Antibody side chains against the ascorbate-specific PTS system EIIA component

How does a protein grip a surface that carries both signs of charge? This site on the ascorbate-specific PTS system EIIA component, from the Terrabacteria group, sets helical arginines beside loops bearing acidic, polar and hydrophobic side chains. A binder that displaces water from such groups must offer them suitable partners in return.

Target sequence: MEEIIAEDGIQVGCTADSWEEAIRIAAQPLRARDSIEPSYVQRMIDAVNTLGPYIVMMPGLAMAHAAPGSDVLVSDLSLAKFDRPVDFGSDKGPVEIVMCLACKDREAHIARLSRIAEKLMDDSFLGRMLACTTTTGLYELING

Starting antibody Fv: VH: EVTLKESGPALVKPTQTLTLTCTFSGFSSSTDYIGIGWIRQPPGKALEWLANIRRADRKVYNPSLKNRLTISKDTSKNQVVLTMTNMDPVDTATYYCARIGFLPPSVWGQGTMVTVSS VL: DIQMTQSPSSLSASVGDRVTITCLASEDIYKYLAWYQQKPGKAPKLLIYAASKLKSGVPSRFSGSGSGTDYTLTISSLQPEDFATYYCQQYEDYPLTFGGGTKVEIK

Here is the predicted structure of the unmutated complex.
């Protein structure tokens, strides 16, 4: 069964001074795995500047993403957990979890997204993610 | 353990095309991404990045070399090949291949010295 | 293109000295910065990535710091095996670019 997020795609203990920095930190595993070009990171930031903080999906969690494009080499997903809330200016409030989603096309990772979306429908799941203090623990929670 | 070894001619004449081969081994998973980059170093000078072959066989080249470079991968032979056209004495350097599975380049071959002269 | 300016180009030091090498990027590279050690006739060896993270097996006397455009490699107590040339390299954007190198020589 394919992982939702690889362990080297998960970070804990992150800090950021701005939402732009938070997106760059969350995207770092995708850069390190050579899944995306630098331009994809900038496109995610540009989307927030253009469209507002639409990526804040629920209180405490944002899913950074941009339209599919040639700057995505492989569809991939990463997650960063922040020690302090990051303010995106959303009416849903600040976030402690920033995920980064990269798609080669609109269909590329629907199964992966469906699995994480099902977990997020559980009201307690975000709280359980926030309680994790290790990368391995968070990996097991997400992919379990 | 991942190992890389460069092979190719030690001597080329000006205007000839250089072909270098990077042979790799020791990857622990048959599904692992295998990416290779090429870097050169003229004697006594700094390192210069040349090209990477990346995930999904995407290729990226140093633009200063004006399309003189071509990189390709043959996974059946565990090889990555770099060609560089129109060689000139200023291209005299040690040429390295390196693994790019986690940027920056982390595992390097021993290098192969290429001299360009008449 | 992101230019990397490395200083000094060379330095002389004694065993036990604290050595500091600086790299300046022409634009923000967001800590996508690596440090390499190279001995004569050998390939470069990765010491530090992400500006401050030591590669496995690298002695703790090596450390990296910095952010934005300014980055530093420090060797807290120089050892005989540390006499080498050191390079920084940014990997924020293509083309990948290296600093000019710093040769650390025995005094």
């Amino acid at each position: 069964m394919e992982e939702i997020i690889a362990e080297d795609g998960i970070q804990v203990g992150c800090t950021a001074d701005s939402w732009e920095e938070a997106i760059r930190i969350a995207a770092q595993p995708l850069r390190a795995r050579d899944s995306i070009e630098p331009s994809y990171v900038q496109r995610m930031i540009d989307a927030v500047n253009t469209l507002g903080p639409y990526i804040v999906m629920m209180p405490g969690l944002a899913m950074a993403h941009a339209a599919p494009g040639s700057d995505v080499l492989v569809s991939d997903l990463s997650l960063a957990k922040f020690d302090r809330p990051v303010d995106f200016g959303s009416d849903k409030g600040p976030v402690e979890i920033v995920m980064c989603l990269a798609c080669k096309d609109r269909e590329a990772h629907i199964a992966r997204l469906s699995r994480i979306a099902e977990k997020l429908m559980d009201d307690s799941f975000l709280g359980r993610m926030l309680a994790c203090t290790t990368t391995t623990g968070l990996y097991e929670l997400i992919n379990g | 353990e991942v190992t890389l070894k460069e092979s190719g001619p030690a001597l080329v004449k000006p205007t000839q095309t250089l072909t270098l081969t990077c042979t790799f081994s020791g990857f622990s998973s048959s599904t692992d991404y295998i990416g290779i980059g090429w870097i050169r170093q003229p004697p006594g000078k700094a390192l210069e990045w040349l090209a990477n072959i990346r995930r999904a066989d995407r290729k990226v080249y140093n633009p200063s070399l004006k399309n003189r470079l071509t990189i390709s991968k043959d996974t059946s032979k565990n090889q990555v090949v770099l060609t560089m056209t129109n060689m000139d004495p200023v291209d005299t350097a040690t040429y390295y291949c390196a693994r790019i599975g986690f940027l920056p380049p982390s595992v390097w071959g021993q290098g192969t010295m290429v001299t360009v002269s008449s | 293109d992101i230019q990397m300016t490395q200083s000094p180009s060379s330095l002389s030091a004694s065993v036990g000295d604290r050595v500091t090498i600086t790299c300046l990027a022409s634009e923000d590279i967001y800590k996508y910065l690596a440090w390499y050690q190279q001995k004569p006739g050998k390939a470069p060896k990765l010491l530090i990535y992400a500006a401050s993270k030591l590669k496995s097996g690298v002695p703790s006397r090596f450390s990296g710091s910095g952010s934005g455009t300014d980055y530093t490699l420090t060797i807290s107590s120089l050892q005989p095996e540390d006499f080498a040339t050191y390079y920084c390299q940014q990997y924020e954007d293509y083309p990948l670019t290296f600093g000019g190198g710093t040769k650390v020589e025995i005094k």

All structures and outcomes here come from calculation, and none from experiment. The prefixes H: and L: mark the binder's heavy and light chains, and unprefixed residues belong to the target. Numbering runs sequentially along each chain rather than by an antibody scheme. Each mutant is built on and compared with the baseline, the best design so far.

Mutant 1. Problem: What happens when H:Arg58→Tyr puts an aromatic ring in CDR-H2? Solution: The mutant is predicted to bind worse. The arginine hydrogen-bonds to the backbone of Ser70 and Val72 and rests against Leu73. A rigid phenol probably cannot reproduce that arrangement, though the mutant has no reliable pose to inspect. The starting design remains the baseline.

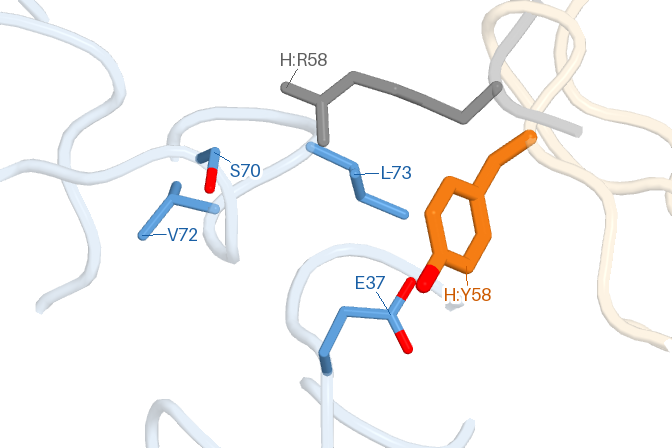
H:Arg58→Tyr near Glu37, Ser70, Val72 and Leu73, with the old side chain gray, the new one orange and target residues blue. Throughout, dashed lines are the polar contacts of just the one model drawn; the discussion ignores those that don't recur across predictions.

Mutant 2. Problem: How does H:Arg55→Trp/L:Tyr32→Ile, in CDR-H2 and CDR-L1, fare? Solution: It scores below the baseline. H:Arg55 hydrogen-bonds to Ser35 and the Arg33 backbone and lies against Asp34 and Val74, while L:Tyr32 contacts Gln28 and Arg31. Removing a positive charge near Arg33 might help, but apparently not enough. Neither new side chain can be placed with confidence, and either could be responsible.

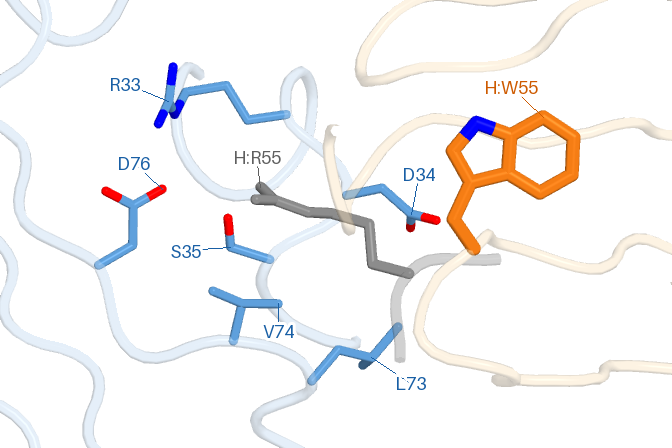
H:Arg55→Trp, overlaid on the baseline pose, with target Arg33, Asp34, Ser35 and Val74.

Mutant 3. Problem: What if L:Tyr32→Phe/L:Tyr94→Phe removes a hydroxyl from both CDR-L1 and CDR-L3? Solution: The calculation disfavors the pair. L:Tyr32 leans on Gln28 and Arg31, whereas L:Tyr94 only grazes Asp34 and Glu37. These polar surroundings may suit tyrosine better than phenylalanine, but the new geometry is uncertain and the swaps are not separated here.

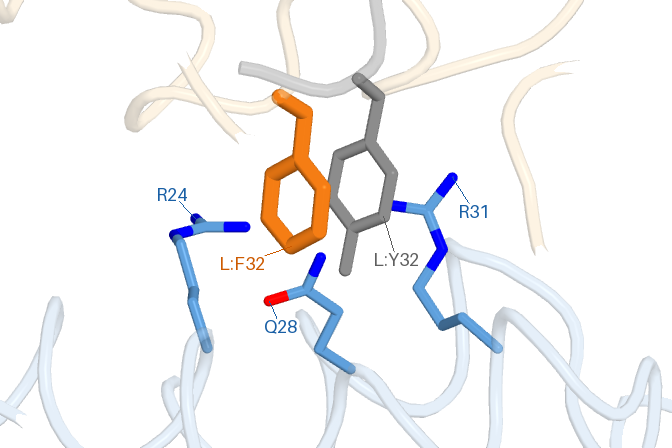
L:Tyr32→Phe beside target Arg24, Gln28 and Arg31.

Mutant 4. Problem: And what does L:Tyr94→Phe do alone? Solution: It underperforms in silico, so losing this hydroxyl is enough to incur a penalty. The tyrosine's glancing contact with Asp34 and Glu37 does not explain why, and the phenylalanine has no dependable placement.

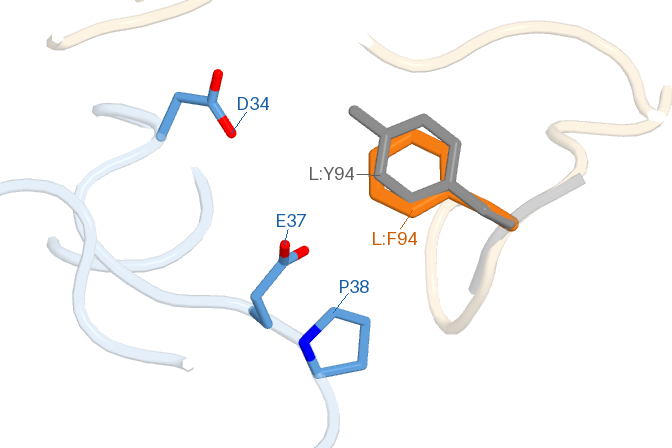
L:Tyr94→Phe with target Asp34, Glu37 and Pro38.

Mutant 5. Problem: What follows from H:Arg54→Tyr in CDR-H2? Solution: This swap is expected to reduce affinity. The arginine forms salt bridges with Asp34 and Glu37 and also sits against Leu73. The tyrosine's contacts are unresolved, but a neutral side chain cannot balance those carboxylates, which is a likely reason for the loss.

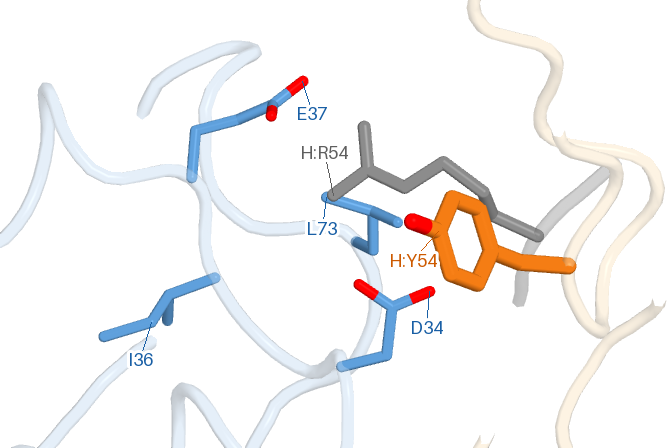
H:Arg54→Tyr, superimposed on the baseline pose, near target Asp34, Ile36, Glu37 and Leu73.

Mutant 6. Problem: Suppose H:Arg54→Lys/H:Gly101→Trp keeps the charge in CDR-H2 and adds bulk to CDR-H3. Which way does the prediction move? Solution: The mutant scores below the baseline. Lysine lacks the broad guanidinium group that engages Asp34 and Glu37, and tryptophan may crowd a spot where glycine just brushes Ala32 and Arg33. With two swaps and no trustworthy pose, both explanations remain conjecture.

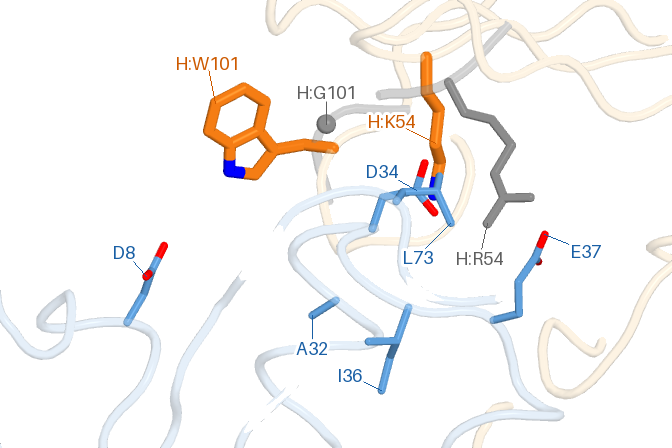
H:Arg54→Lys/H:Gly101→Trp, overlaid on the baseline pose, with target Asp8, Ala32, Asp34, Glu37 and Leu73.

Mutant 7. Problem: What is the effect of L:Tyr30→Phe in CDR-L1? Solution: It is predicted to bind worse. The tyrosine lies against Arg24 on a target helix. Phenylalanine retains the ring, so the polar hydroxyl seems to matter, although the mutant's own contacts cannot be established.

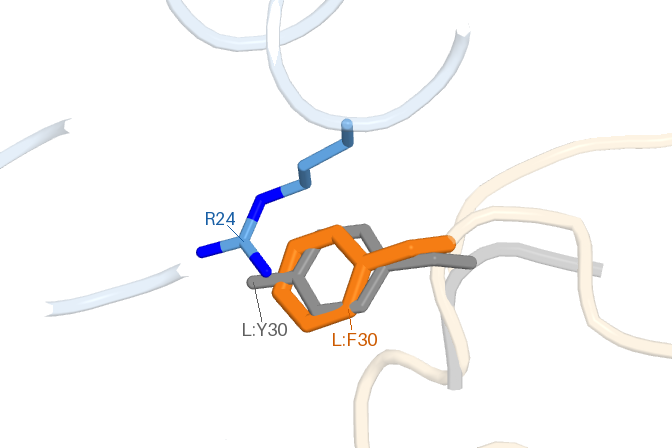
L:Tyr30→Phe next to target Arg24.

Mutant 8. Problem: How does H:Tyr33→His, one polar ring for another in CDR-H1, compare? Solution: It is disfavored by the calculation. The tyrosine hydrogen-bonds to Asp34. Histidine can also donate a hydrogen bond, but it is shorter and may not reach the carboxylate. No settled pose is available to check this.

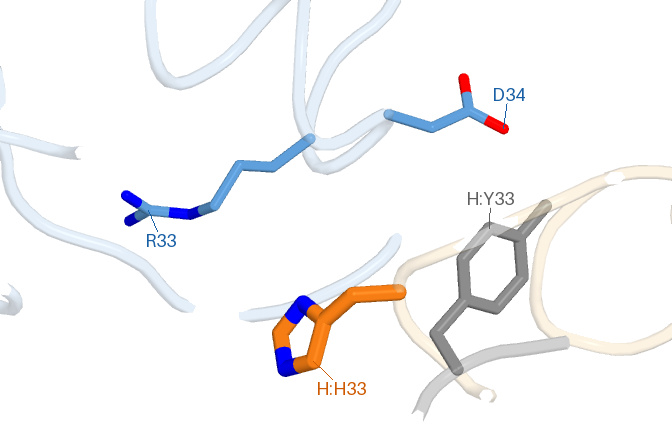
H:Tyr33→His with target Arg33 and Asp34.

Mutant 9. Problem: What does a neutral amide do in CDR-H2, as H:Arg58→Gln? Solution: The mutant underperforms in silico. Glutamine keeps some hydrogen-bonding ability but gives up length and charge. Its position is uncertain, and it plausibly falls short of the Ser70 and Val72 backbone that arginine reaches.

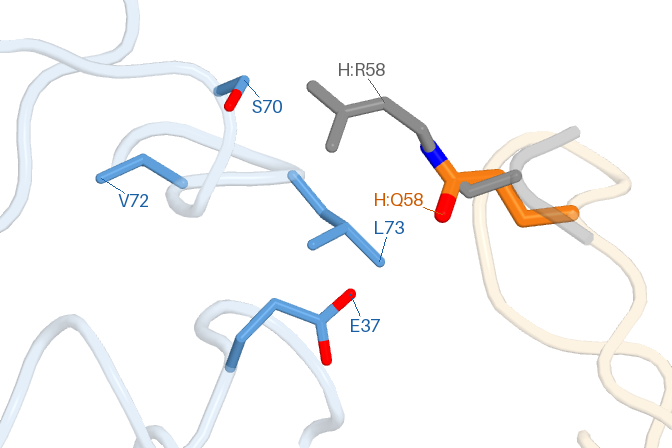
H:Arg58→Gln near target Glu37, Ser70, Val72 and Leu73.

Mutant 10. Problem: What comes of enlarging a small CDR-H2 side chain with H:Ala56→Phe? Solution: Reduced affinity is expected. Alanine makes only marginal contact with Leu73. A larger hydrophobic group could in principle cover that leucine, but no convincing bound arrangement emerges, perhaps because the ring has too little room.

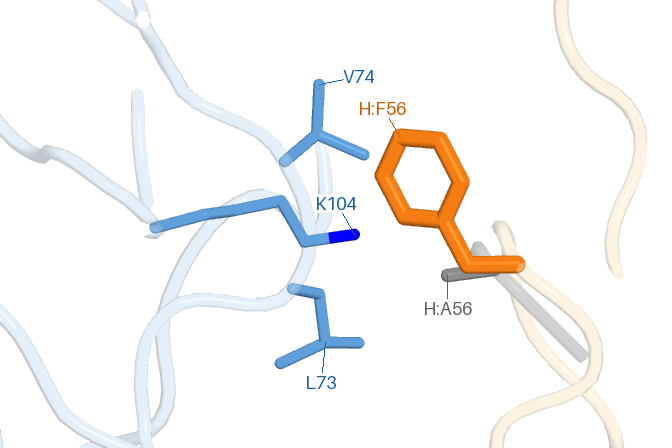
H:Ala56→Phe, laid over the baseline pose, with target Leu73, Val74 and Lys104.

Mutant 11. Problem: How does the flexible, nonpolar side chain of H:Arg58→Met perform? Solution: It scores below the baseline. Methionine might still lie along Leu73, though its placement is unclear, but its side chain cannot donate hydrogen bonds to Ser70 or Val72. Taken with tyrosine and glutamine, it suggests that this position benefits from arginine's combination of reach, charge and donors.

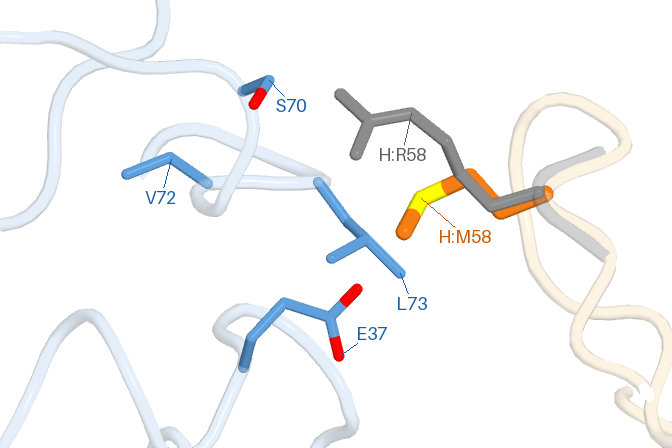
H:Arg58→Met, superimposed on the baseline pose, near target Glu37, Ser70, Val72 and Leu73.

Mutant 12. Problem: What if H:Arg54→Lys/H:Arg55→Asp conserves one CDR-H2 charge and reverses its neighbor? Solution: The calculation disfavors this mutant. H:Arg55 sits near the like charge of Arg33, which aspartate could attract. However, it also touches acidic Asp34, and a short carboxylate is unlikely to preserve its hydrogen bonds. Lysine may separately weaken the salt bridges of H:Arg54. The pose is unresolved, and neither swap can be singled out.

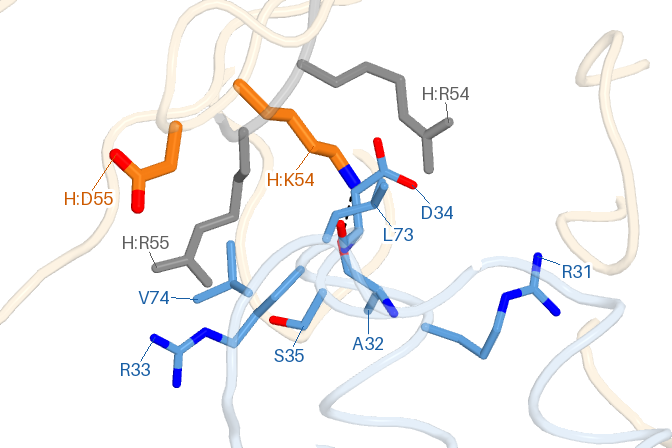
H:Arg54→Lys/H:Arg55→Asp with target Arg33, Asp34, Ser35, Leu73 and Val74.

Mutant 13. Problem: What happens when H:Phe102→Met trades a ring for a flexible chain in CDR-H3? Solution: The mutant is predicted to bind better. Phenylalanine rests against Ala32, whereas the methionine's backbone hydrogen-bonds to the backbone of that residue. Elsewhere, H:Arg55 gains a hydrogen bond from its backbone to Asp34, and L:Asp93 loses contact with Pro38. Since the new bonds use the binder's main chain, the flexible side chain may act indirectly by letting the loop settle. This mutant becomes the baseline.

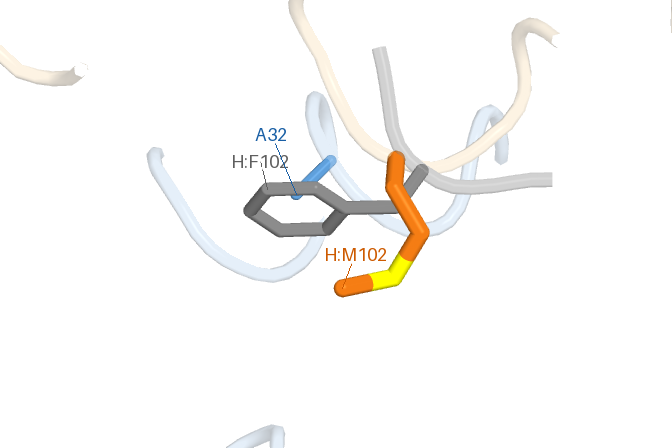
H:Phe102→Met beside target Ala32.

Mutant 14. Problem: With H:Met102 in place, what does H:Pro105→Met do in the same loop? Solution: It underperforms the new baseline in silico. The proline has no persistent target contact and the mutant no reliable pose, so contacts offer no explanation. Proline restricts backbone motion and may help shape CDR-H3.

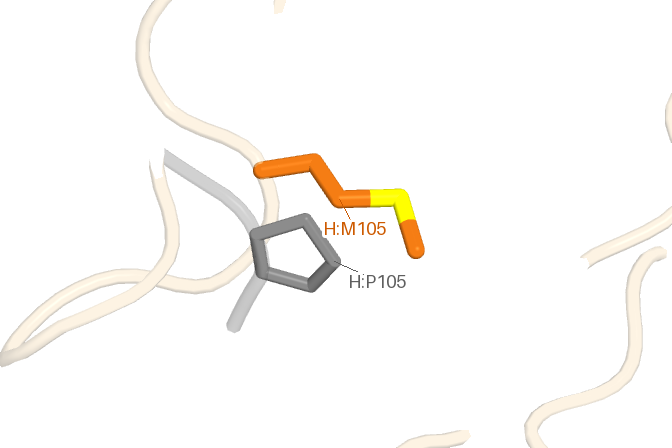
H:Pro105→Met, with no target residue close enough to be drawn.

Mutant 15. Problem: How does CDR-L1 respond to L:Tyr30→Lys? Solution: The swap is expected to reduce affinity sharply. It removes the ring that lies against Arg24 and introduces a positive charge there. Lost packing and repulsion are both reasonable inferences, though the lysine cannot be located with confidence. The baseline still carries only H:Phe102→Met.

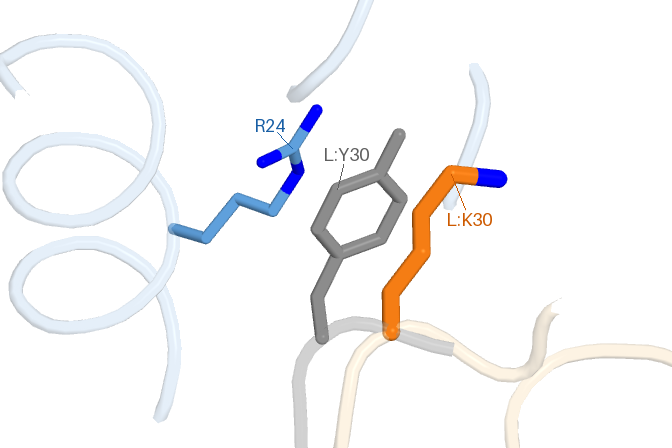
L:Tyr30→Lys next to target Arg24.

Mutant 16. Problem: What results from H:Gly35→Asn/L:Tyr30→His, in CDR-H1 and CDR-L1? Solution: The pair scores far above the baseline. Glycine has no lasting target contact, but asparagine hydrogen-bonds to Asp34. Histidine lies against Arg24 as tyrosine does, and L:Asp93 regains its contact with Pro38. An amide donor suits a carboxylate, and a preference for a polar ring beside Arg24 would fit the phenylalanine and lysine results. Neither swap is tested alone, so the gain belongs to the pair, and both are kept.

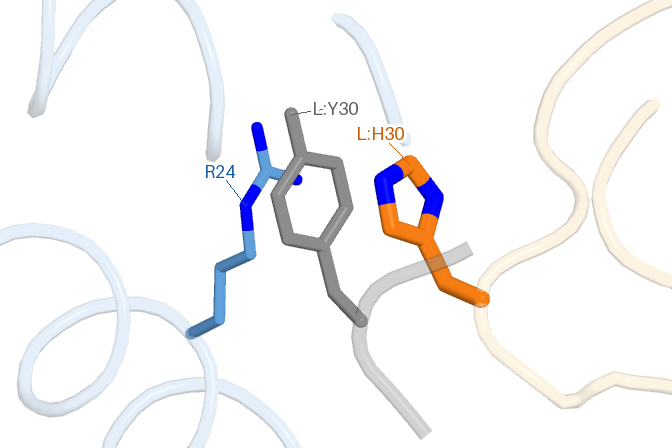
L:Tyr30→His beside target Arg24.

The best design overall is mutant 16, which carries H:Gly35→Asn/H:Phe102→Met/L:Tyr30→His. It is predicted to bind far better than the starting design, and its interface is modelled with moderate confidence.

Final sequence: VH: EVTLKESGPALVKPTQTLTLTCTFSGFSSSTDYINIGWIRQPPGKALEWLANIRRADRKVYNPSLKNRLTISKDTSKNQVVLTMTNMDPVDTATYYCARIGMLPPSVWGQGTMVTVSS VL: DIQMTQSPSSLSASVGDRVTITCLASEDIHKYLAWYQQKPGKAPKLLIYAASKLKSGVPSRFSGSGSGTDYTLTISSLQPEDFATYYCQQYEDYPLTFGGGTKVEIK

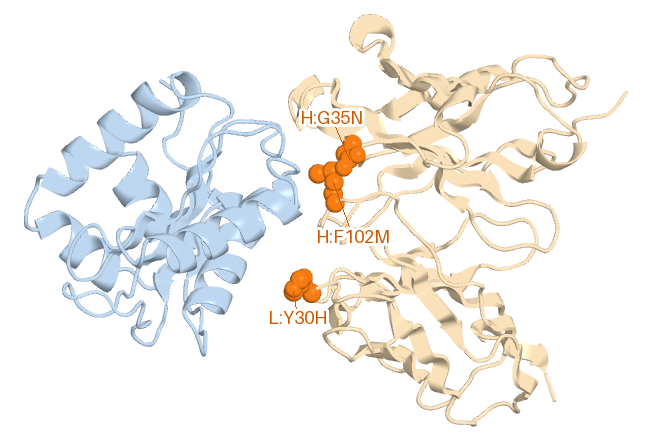
The whole final complex, with the target pale blue, the binder pale orange and the side chains that differ from the start as orange spheres.

What, then, does this target want from a binder? Around its acidic loop, the predictions favor positive charge and hydrogen-bond donors, supplied largely by the CDR-H2 arginines. In the final model, H:Arg54 forms salt bridges with Asp34 and Glu37. H:Arg58 also pairs with Glu37 and hydrogen-bonds to the Ser70 backbone, and both arginines lie against Leu73. H:Arg55 hydrogen-bonds to Ser35, to the Arg33 backbone and, through its own backbone, to Asp34. From CDR-H1, H:Asn35 offers Asp34 a neutral donor.

Against the helical arginines, the predictions favor polar rings and an acid. L:His30 meets Arg24, L:Tyr32 meets Arg31, and H:Tyr33 now rests on Arg33. L:Glu92, never varied, forms a salt bridge with Arg31. In CDR-H3, methionine is favored over phenylalanine at H:102, although in the final model it is H:Leu103 that contacts Ala32.

The calculations argue against replacing the CDR-H2 arginines, with the caveat that H:Arg55 is changed only alongside other swaps. They also disfavor phenylalanine at L:30, L:94 or H:56, histidine at H:33, and methionine in place of H:Pro105. They weigh most heavily against lysine at L:30, where a positive charge replaces the ring facing Arg24.